# Side-chain changes in a minibinder against a Micrococcus acetyltransferase

The target is a GNAT family acetyltransferase from Micrococcus, possibly one domain of it: MRSSHLIFHTVPWDHPVAHALRLAQHRELERITPPDSRYDAGTDPSPTDDPRYVIAQQRTTLDAIGGGGFRRIDPATAELKRLYLMPMSRGSGVSAELLTAVEDAAREAGFTRLVTEAAVFQDAGRRLYLRAGFTEAPAFEPYVGAVESVCYAKDLPTVDR

The starting design is a 67-residue minibinder: MSLVERVIAKLKEDYGFDASGDRERVEEIIAAFLARRGLSESDPLSEEEEELLLILIAFFLYEYRNQ

Structure prediction before any mutation:
Amino acid sequence: MRSSHLIFHTVPWDHPVAHALRLAQHRELERITPPDSRYDAGTDPSPTDDPRYVIAQQRTTLDAIGGGGFRRIDPATAELKRLYLMPMSRGSGVSAELLTAVEDAAREAGFTRLVTEAAVFQDAGRRLYLRAGFTEAPAFEPYVGAVESVCYAKDLPTVDR
Amino acid sequence: MSLVERVIAKLKEDYGFDASGDRERVEEIIAAFLARRGLSESDPLSEEEEELLLILIAFFLYEYRNQ
Repeated sequence: MRSSHLIFHTVPWDHPVAHALRLAQHRELERITPPDSRYDAGTDPSPTDDPRYVIAQQRTTLDAIGGGGFRRIDPATAELKRLYLMPMSRGSGVSAELLTAVEDAAREAGFTRLVTEAAVFQDAGRRLYLRAGFTEAPAFEPYVGAVESVCYAKDLPTVDR
Repeated sequence: MSLVERVIAKLKEDYGFDASGDRERVEEIIAAFLARRGLSESDPLSEEEEELLLILIAFFLYEYRNQ
């Protein structure tokens, strides 16, 4: 665990750094999507879903190395979206630290349940969710009927604070 | 084109982030970034290193402007 090496910032969805990280993620997704895939990553959330984004910053270099966000689906449930780390920053539990930070931010915003989606070919992301205690769940909109998407859910119990 | 000029152009082109009025601050951030890595302006950056630099500049300038 390397939490002493990372600083997490919850920012508006439209924060310029959040946008830049999502663009980096989009470029990678285009490179790794199989040429015969029908996967559709979908669109960014509406402002009415009150979306937020968490930036991960490395303490020693000050680099913004990744992030992840969430948007409201209903009063109790948020969708986790756009979880991403720059390739050189992957490993040594950093993905799990970032995921925990996004879960914590969603919990602080009042949500008691997270759902998320991954492409069927995104093996590493799917394993990360399973290791973090997510379980496969029925599709939620817009993924209902999306044959190349798999959906996951996790309860966010109230923490002692 | 100097490194700072290329970086300012790419911030605008790639991220829509206008850093042209902050040239001196951008130069300081580039210098610190390179120094932390033992690099000079003549050393090539990998594609990922360049992305990290651009994102770092956007981060610091946004924080500075919103103080």

The site includes a helical stretch of the target, from Pro16 to Ala24, and the strand residues His9, Ile55 and Gln57. A loop from Thr60 to Ala64 and a patch formed by Met86, Pro87 and Met88 supply most of the rest. The binder meets this surface mainly through its third helix, with help from the first two helices and a loop.

All structures and binding effects described here are computed, and however reasonable they look, none has been measured. Each mutant is made from, and compared with, the best design so far, called the baseline. Changes always refer to the binder.

## Leu56Ile, Phe60Tyr and Tyr62Gln

Together, Leu56Ile, Phe60Tyr and Tyr62Gln are predicted to be damaging. In the baseline's third helix, Leu56 and Phe60 rest against target Leu62, while Tyr62 lies on target His15 and Pro16. The mutant cannot be placed reliably on the target. Altered shape and added polarity around target Leu62 may be responsible, but the changes cannot be judged separately, and none is kept.

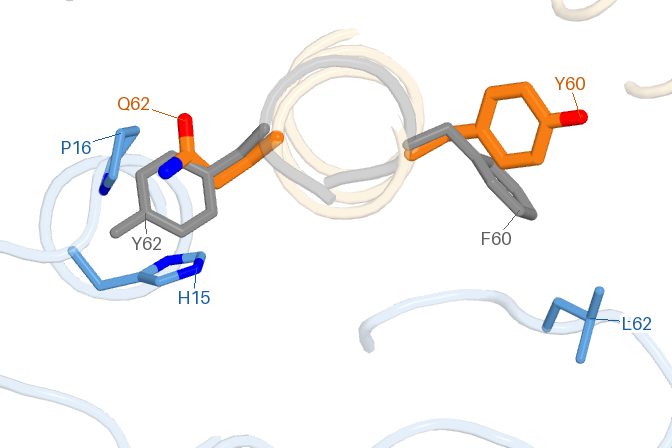
Tyr62Gln and Phe60Tyr near target His15, Pro16 and Leu62, with old side chains in gray, new ones in orange and target residues in blue. The close-ups each come from a single predicted structure, whose polar contacts are dashed; only those that persist from model to model count as bonds in the text.

## Leu52Ile

Predicted binding is essentially unchanged by Leu52Ile. Either side chain reaches from the third helix to target Asp63 and Met86, although neighboring binder Glu51 loses its contact with that methionine. The position seems to accept different branching in an aliphatic residue of the same size. The baseline keeps leucine.

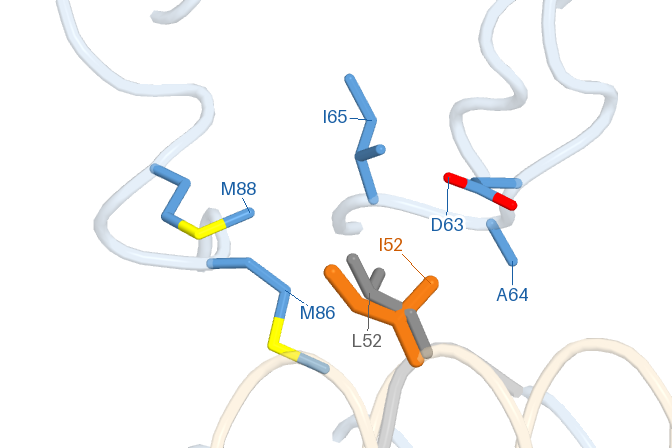
Leu52Ile beside target Asp63, Met86 and Met88.

## Phe59Ile

Phe59Ile is expected to reduce affinity. The phenylalanine, on the third helix, sits against target His9, Val17 and Gln57, bridging strand and helix. With isoleucine, no dependable binding arrangement emerges. A shorter, branched side chain probably cannot span this surface, so being hydrophobic is not enough. Phe59 stays.

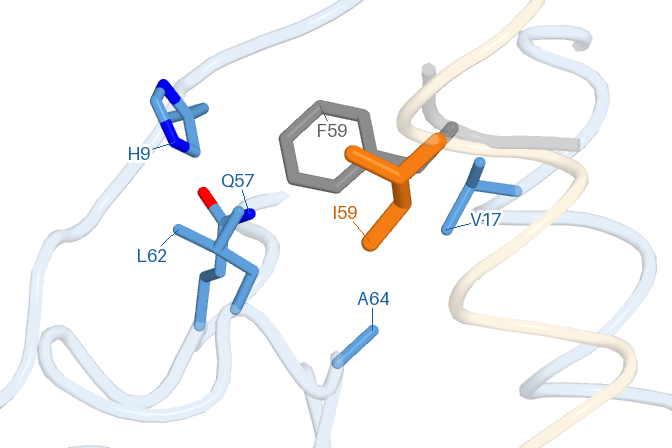
Phe59Ile with target His9, Val17 and Gln57.

## Arg36Gln, Arg37Asn and Phe60Ile

The mutant carrying Arg36Gln, Arg37Asn and Phe60Ile has reduced predicted binding. On the baseline's second helix, Arg36 lies against target Thr61 and hydrogen-bonds to its backbone, and Arg37 forms a salt bridge with target Asp63. Binder Phe60 touches Leu62 in the same target loop.

The mutant's position on the target is uncertain. Losing both a charge pair and an aromatic ring plausibly loosens the hold on this loop, though no single change can be blamed. All are discarded.

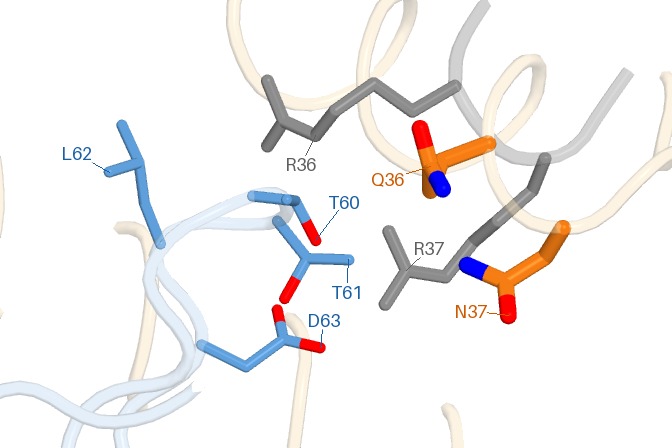
Arg36Gln and Arg37Asn along the target loop from Thr60 to Asp63.

## Arg36Leu, Glu48Met and Phe59Tyr

Combining Arg36Leu, Glu48Met and Phe59Tyr is predicted to be harmful, and no convincing complex results. Leucine cannot make the arginine's hydrogen bond to target Thr61. Methionine replaces a third-helix glutamate that lies along target Met86, Pro87 and Met88 and hydrogen-bonds to the Met88 backbone. Tyrosine adds a hydroxyl to the ring that faced target His9, Val17 and Gln57. Any of these could matter, and the baseline stands.

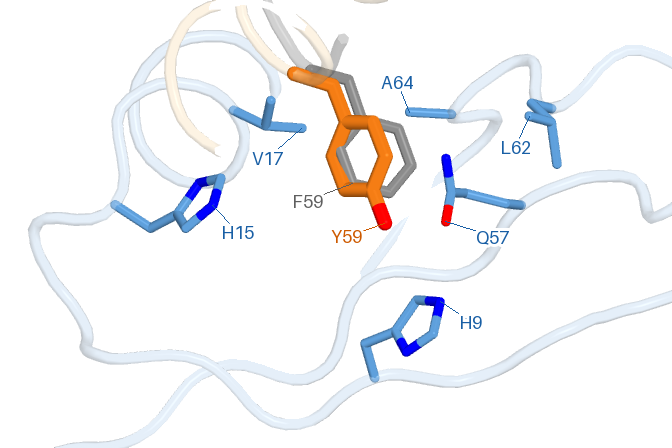
Phe59Tyr near target His9, His15, Val17 and Gln57.

## Glu48Arg

On its own, Glu48Arg is predicted to be damaging. The glutamate's contacts with the target's Met86 to Met88 patch give way to a poorly defined complex. A carboxylate can accept a hydrogen bond from a backbone NH, whereas the longer, positively charged arginine side chain is a donor. That mismatch is a likely explanation, and Glu48 is retained.

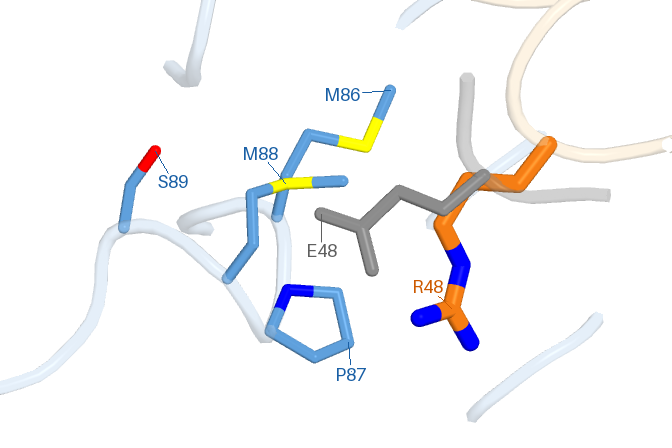
Glu48Arg beside target Met86, Pro87, Met88 and Ser89.

## Tyr62Asn

Tyr62Asn is predicted to be tolerated. The tyrosine leans on target His15 and Pro16, while asparagine keeps the proline contact and hydrogen-bonds to the histidine. The polar interaction may make up for the lost ring surface. With no clear gain, the baseline keeps Tyr62.

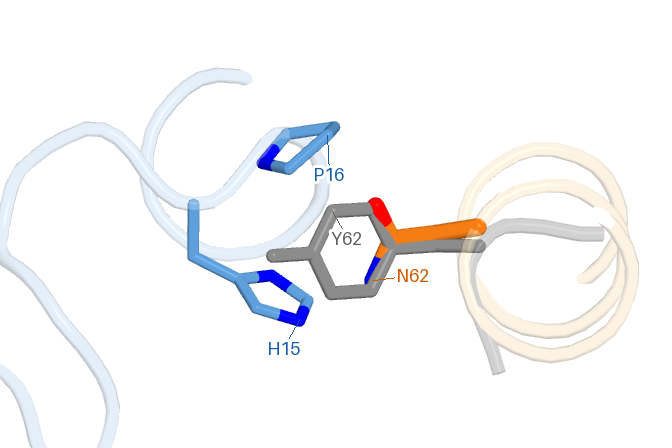
Tyr62Asn with target His15 and Pro16.

## Glu48Val and Tyr62Asn

Predicted binding is reduced when Glu48Val accompanies Tyr62Asn, and the mutant has no reliable docked position. Since Tyr62Asn alone appears harmless, suspicion falls on the valine, whose short, nonpolar side chain cannot hydrogen-bond to the backbone of target Met88. Neither change is kept.

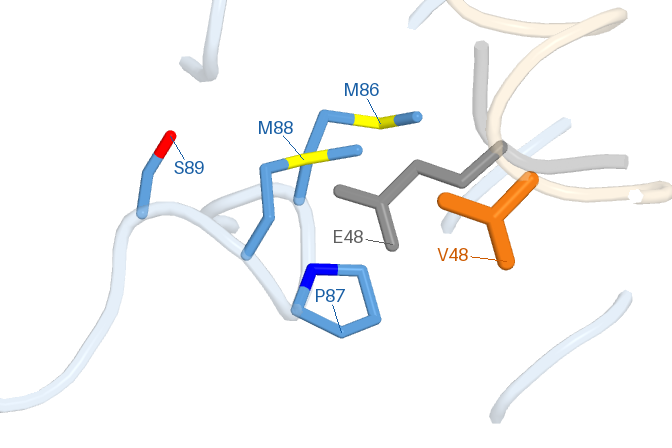
Glu48Val next to target Met86, Pro87 and Met88.

## Ile55Leu

Ile55Leu is expected to enhance affinity greatly. On the binder's third helix, the isoleucine contacts target Ala20 and Leu21, whereas leucine reaches Ala64 in the target loop. Binder Glu48 also loses its contact with target Met86.

The two side chains are isomers, so the difference presumably lies in shape. Leucine branches farther from the backbone and is generally more comfortable in a helix, which may help the binder seat itself. The contacts alone do not explain so large an effect. This mutant becomes the baseline.

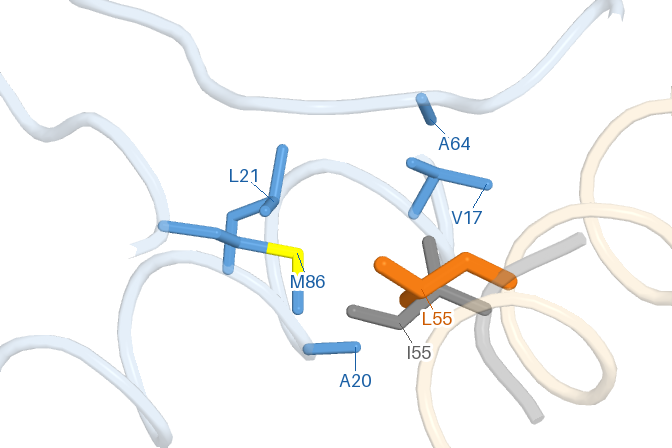
Ile55Leu among target Val17, Ala20, Leu21 and Ala64.

## Arg36Gln and Phe59Trp

The pair Arg36Gln and Phe59Trp is predicted to be harmless, with no clear benefit. Glutamine still lies against target Thr61, but the backbone hydrogen bond moves to Thr60. Tryptophan keeps the contacts with target His9, Val17 and Gln57 and extends to target Ile55 and Ala64. Meanwhile, binder Leu55 gains target Ala20, and binder Leu52 loses a contact it has in this baseline with target Met88. Gains and losses may cancel, and the pair is not adopted.

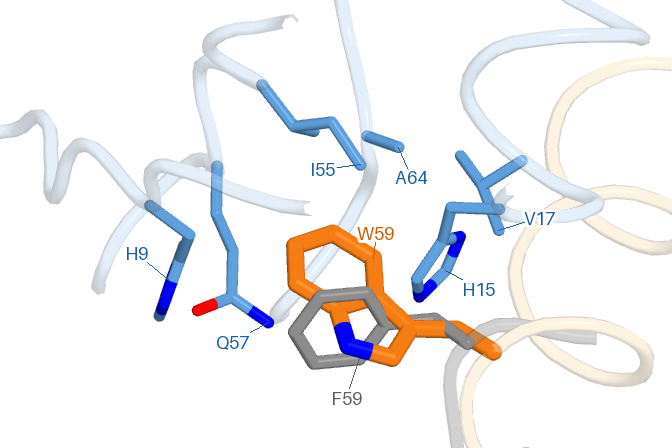
Phe59Trp with target His9, Val17, Ile55, Gln57 and Ala64.

## Tyr15Ile

Tyr15Ile is predicted to be advantageous. From the binder's first helix, tyrosine touches target Ala20 and Leu23, while isoleucine touches only Ala20. The contacts offer no obvious reason for the gain, although a compact aliphatic group may fit this nonpolar helix face more easily than a long phenolic one. Ile15 joins Leu55 in the baseline.

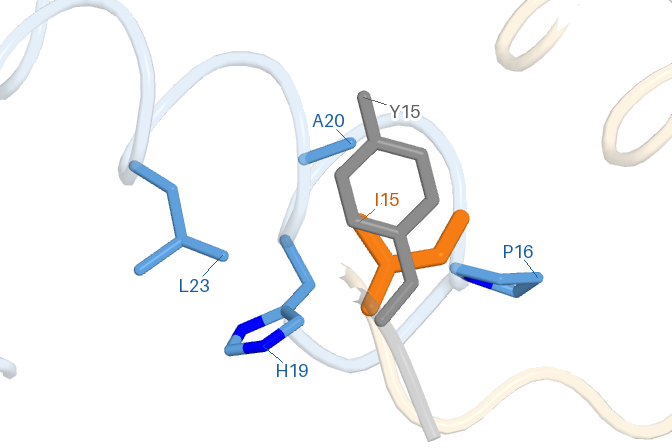
Tyr15Ile facing target Pro16, His19, Ala20 and Leu23.

## Phe33Met and Tyr62Phe

With Phe33Met and Tyr62Phe, predicted binding is reduced. Phe33, on the binder's second helix, only grazes target Asp63, and methionine makes no lasting target contact. Phe62 lies on target His15 and Pro16 as tyrosine does, and binder Glu48 regains a backbone hydrogen bond to target Met88 that this baseline lacks.

These contacts leave the loss unexplained. Phe33 might support the binder's own fold, or position 62 might prefer a polar group, which both tyrosine and asparagine have. Both changes are dropped.

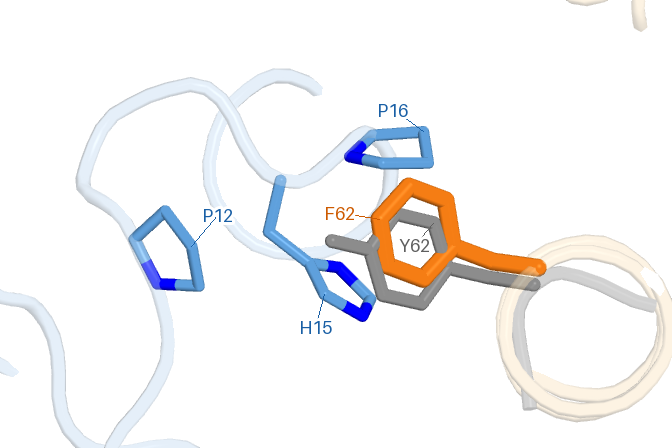
Tyr62Phe near target Pro12, His15 and Pro16.

## Phe17Leu and Tyr62Met

Phe17Leu with Tyr62Met is expected to reduce affinity sharply. Phe17, in a binder loop, rests on target Pro16, but leucine finds no steady partner. Met62 preserves the contacts with target His15 and Pro16. Elsewhere the interface shifts: binder Ile15 picks up target Pro16 and binder Glu48 picks up target Met86 and Pro87, while binder Leu52 and Leu55 lose target Asp63 and Ala64, respectively.

Aromatic rings often stack well on proline, so removing both from around target Pro16 may unsettle the binder. The share of each change is unknown, and neither is carried forward.

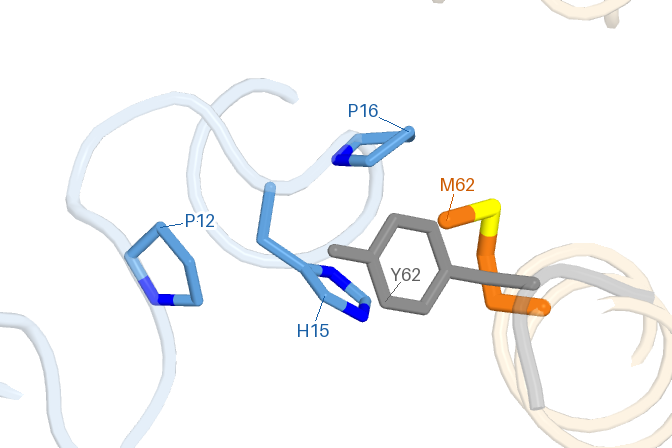
Tyr62Met beside target Pro12, His15 and Pro16.

## Leu52Tyr

Leu52Tyr is predicted to be harmful. Leucine contacts target Asp63, Met86 and Met88, and tyrosine gives up Met88 while adding Ala64 and Ile65. Binder Arg36 gains target Leu62, but binder Phe59 loses target Gln57. Given that isoleucine was tolerated in the starting design, the bulkier ring may be nudging the third helix out of place despite touching more of the target. Leu52 stays.

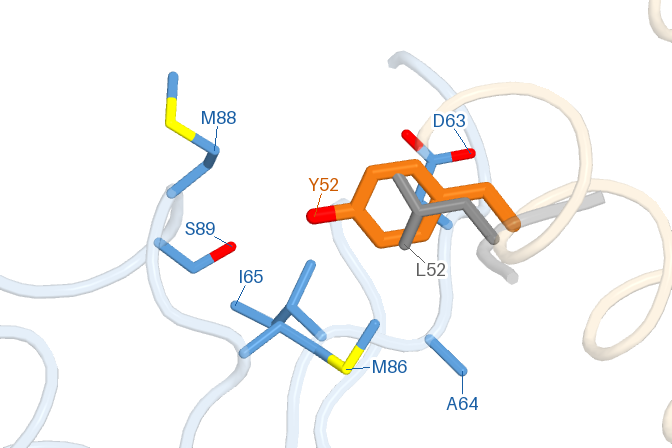
Leu52Tyr among target Asp63, Ala64, Ile65, Met86 and Met88.

## Arg36Gln and Glu51Phe

Predicted binding is improved by Arg36Gln together with Glu51Phe. Gln36 remains against target Thr61 without the backbone hydrogen bond. On the third helix, Glu51 forms a salt bridge with target Arg27 and touches target Met86. Phenylalanine gives up the salt bridge and covers target Ala20, Ala24 and Met86. Binder Leu55 also gains target Val17.

The small alanines plausibly leave room for a ring, and burying them may be worth more than an exposed charge pair. Glu51Phe is not tested alone, however, so the credit belongs to the pair. Both changes enter the baseline.

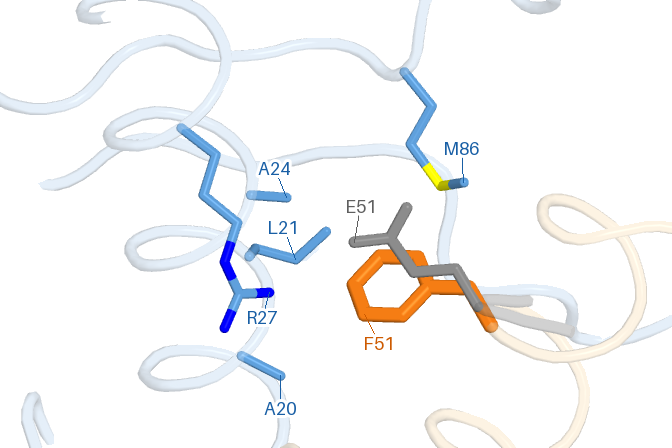
Glu51Phe with target Ala20, Ala24, Arg27 and Met86.

## Arg37Lys, Ala58Met and Phe59Trp

As a group, Arg37Lys, Ala58Met and Phe59Trp are expected to enhance affinity. Lysine preserves the salt bridge with target Asp63. On the third helix, Ala58 hardly reaches target Pro16 and Val17, whereas the longer methionine settles against Pro16. Tryptophan retains target His9, Val17 and Gln57 and adds target His15 and Ile55.

Fuller coverage of this region is a reasonable explanation. Yet Phe59Trp brought no net gain when paired with Arg36Gln in an earlier baseline, so it cannot be singled out. All three changes are kept.

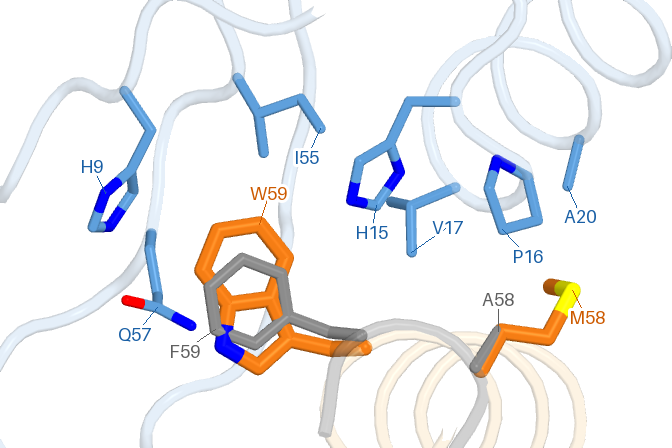
Phe59Trp and Ala58Met near target His9, His15, Pro16, Val17, Ile55 and Gln57.

## The resulting design

The best design carries Tyr15Ile, Arg36Gln, Arg37Lys, Glu51Phe, Ile55Leu, Ala58Met and Phe59Trp. Its interface is modelled with confidence, and its predicted binding is greatly improved over the start.

Its sequence is: MSLVERVIAKLKEDIGFDASGDRERVEEIIAAFLAQKGLSESDPLSEEEEFLLLLLIMWFLYEYRNQ

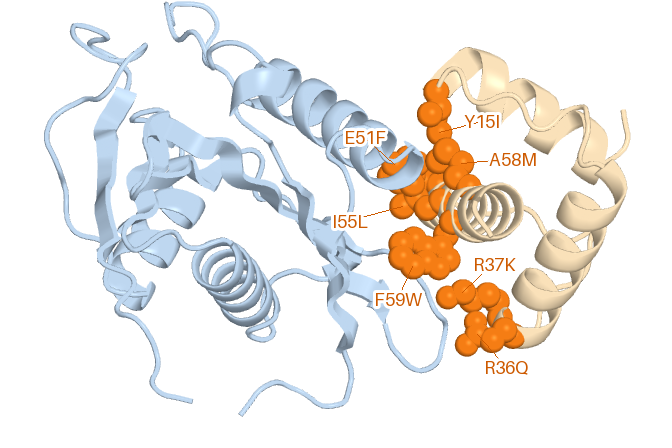
The whole final complex, with the target in pale blue, the binder in pale orange and side chains that differ from the start as orange spheres.

## What this target wants from a binder

The predictions favor a largely hydrophobic third helix with carefully matched shapes. The clearest single gain is leucine at binder position 55, which ends up against target Leu21 and Ala64. Position 52 suits a medium aliphatic residue beside target Asp63 and Met86, and position 59 suits phenylalanine or tryptophan across target His9, Val17 and Gln57. Binder Leu56 and Phe60 cover target Leu62. Phe51 over the target's alanines and Met58 on target Pro16 are favored as parts of combinations.

Around this core, the predictions favor binder Glu48 at the backbone of target Met88, a positive charge at position 37 opposite target Asp63, and isoleucine at position 15 against target Ala20. Keeping binder Phe17 on target Pro16 also looks prudent, although positions 17 and 37 are only changed alongside others. Position 36 can hold arginine or glutamine, and position 62 tyrosine or asparagine.

In the binder, the predictions argue against replacing Glu48, shrinking position 59 to isoleucine, enlarging position 52 to tyrosine, or removing the rings at 17 and 62 together. They also caution against choosing a side chain simply because it touches more of the target, since fit appears to matter more than reach.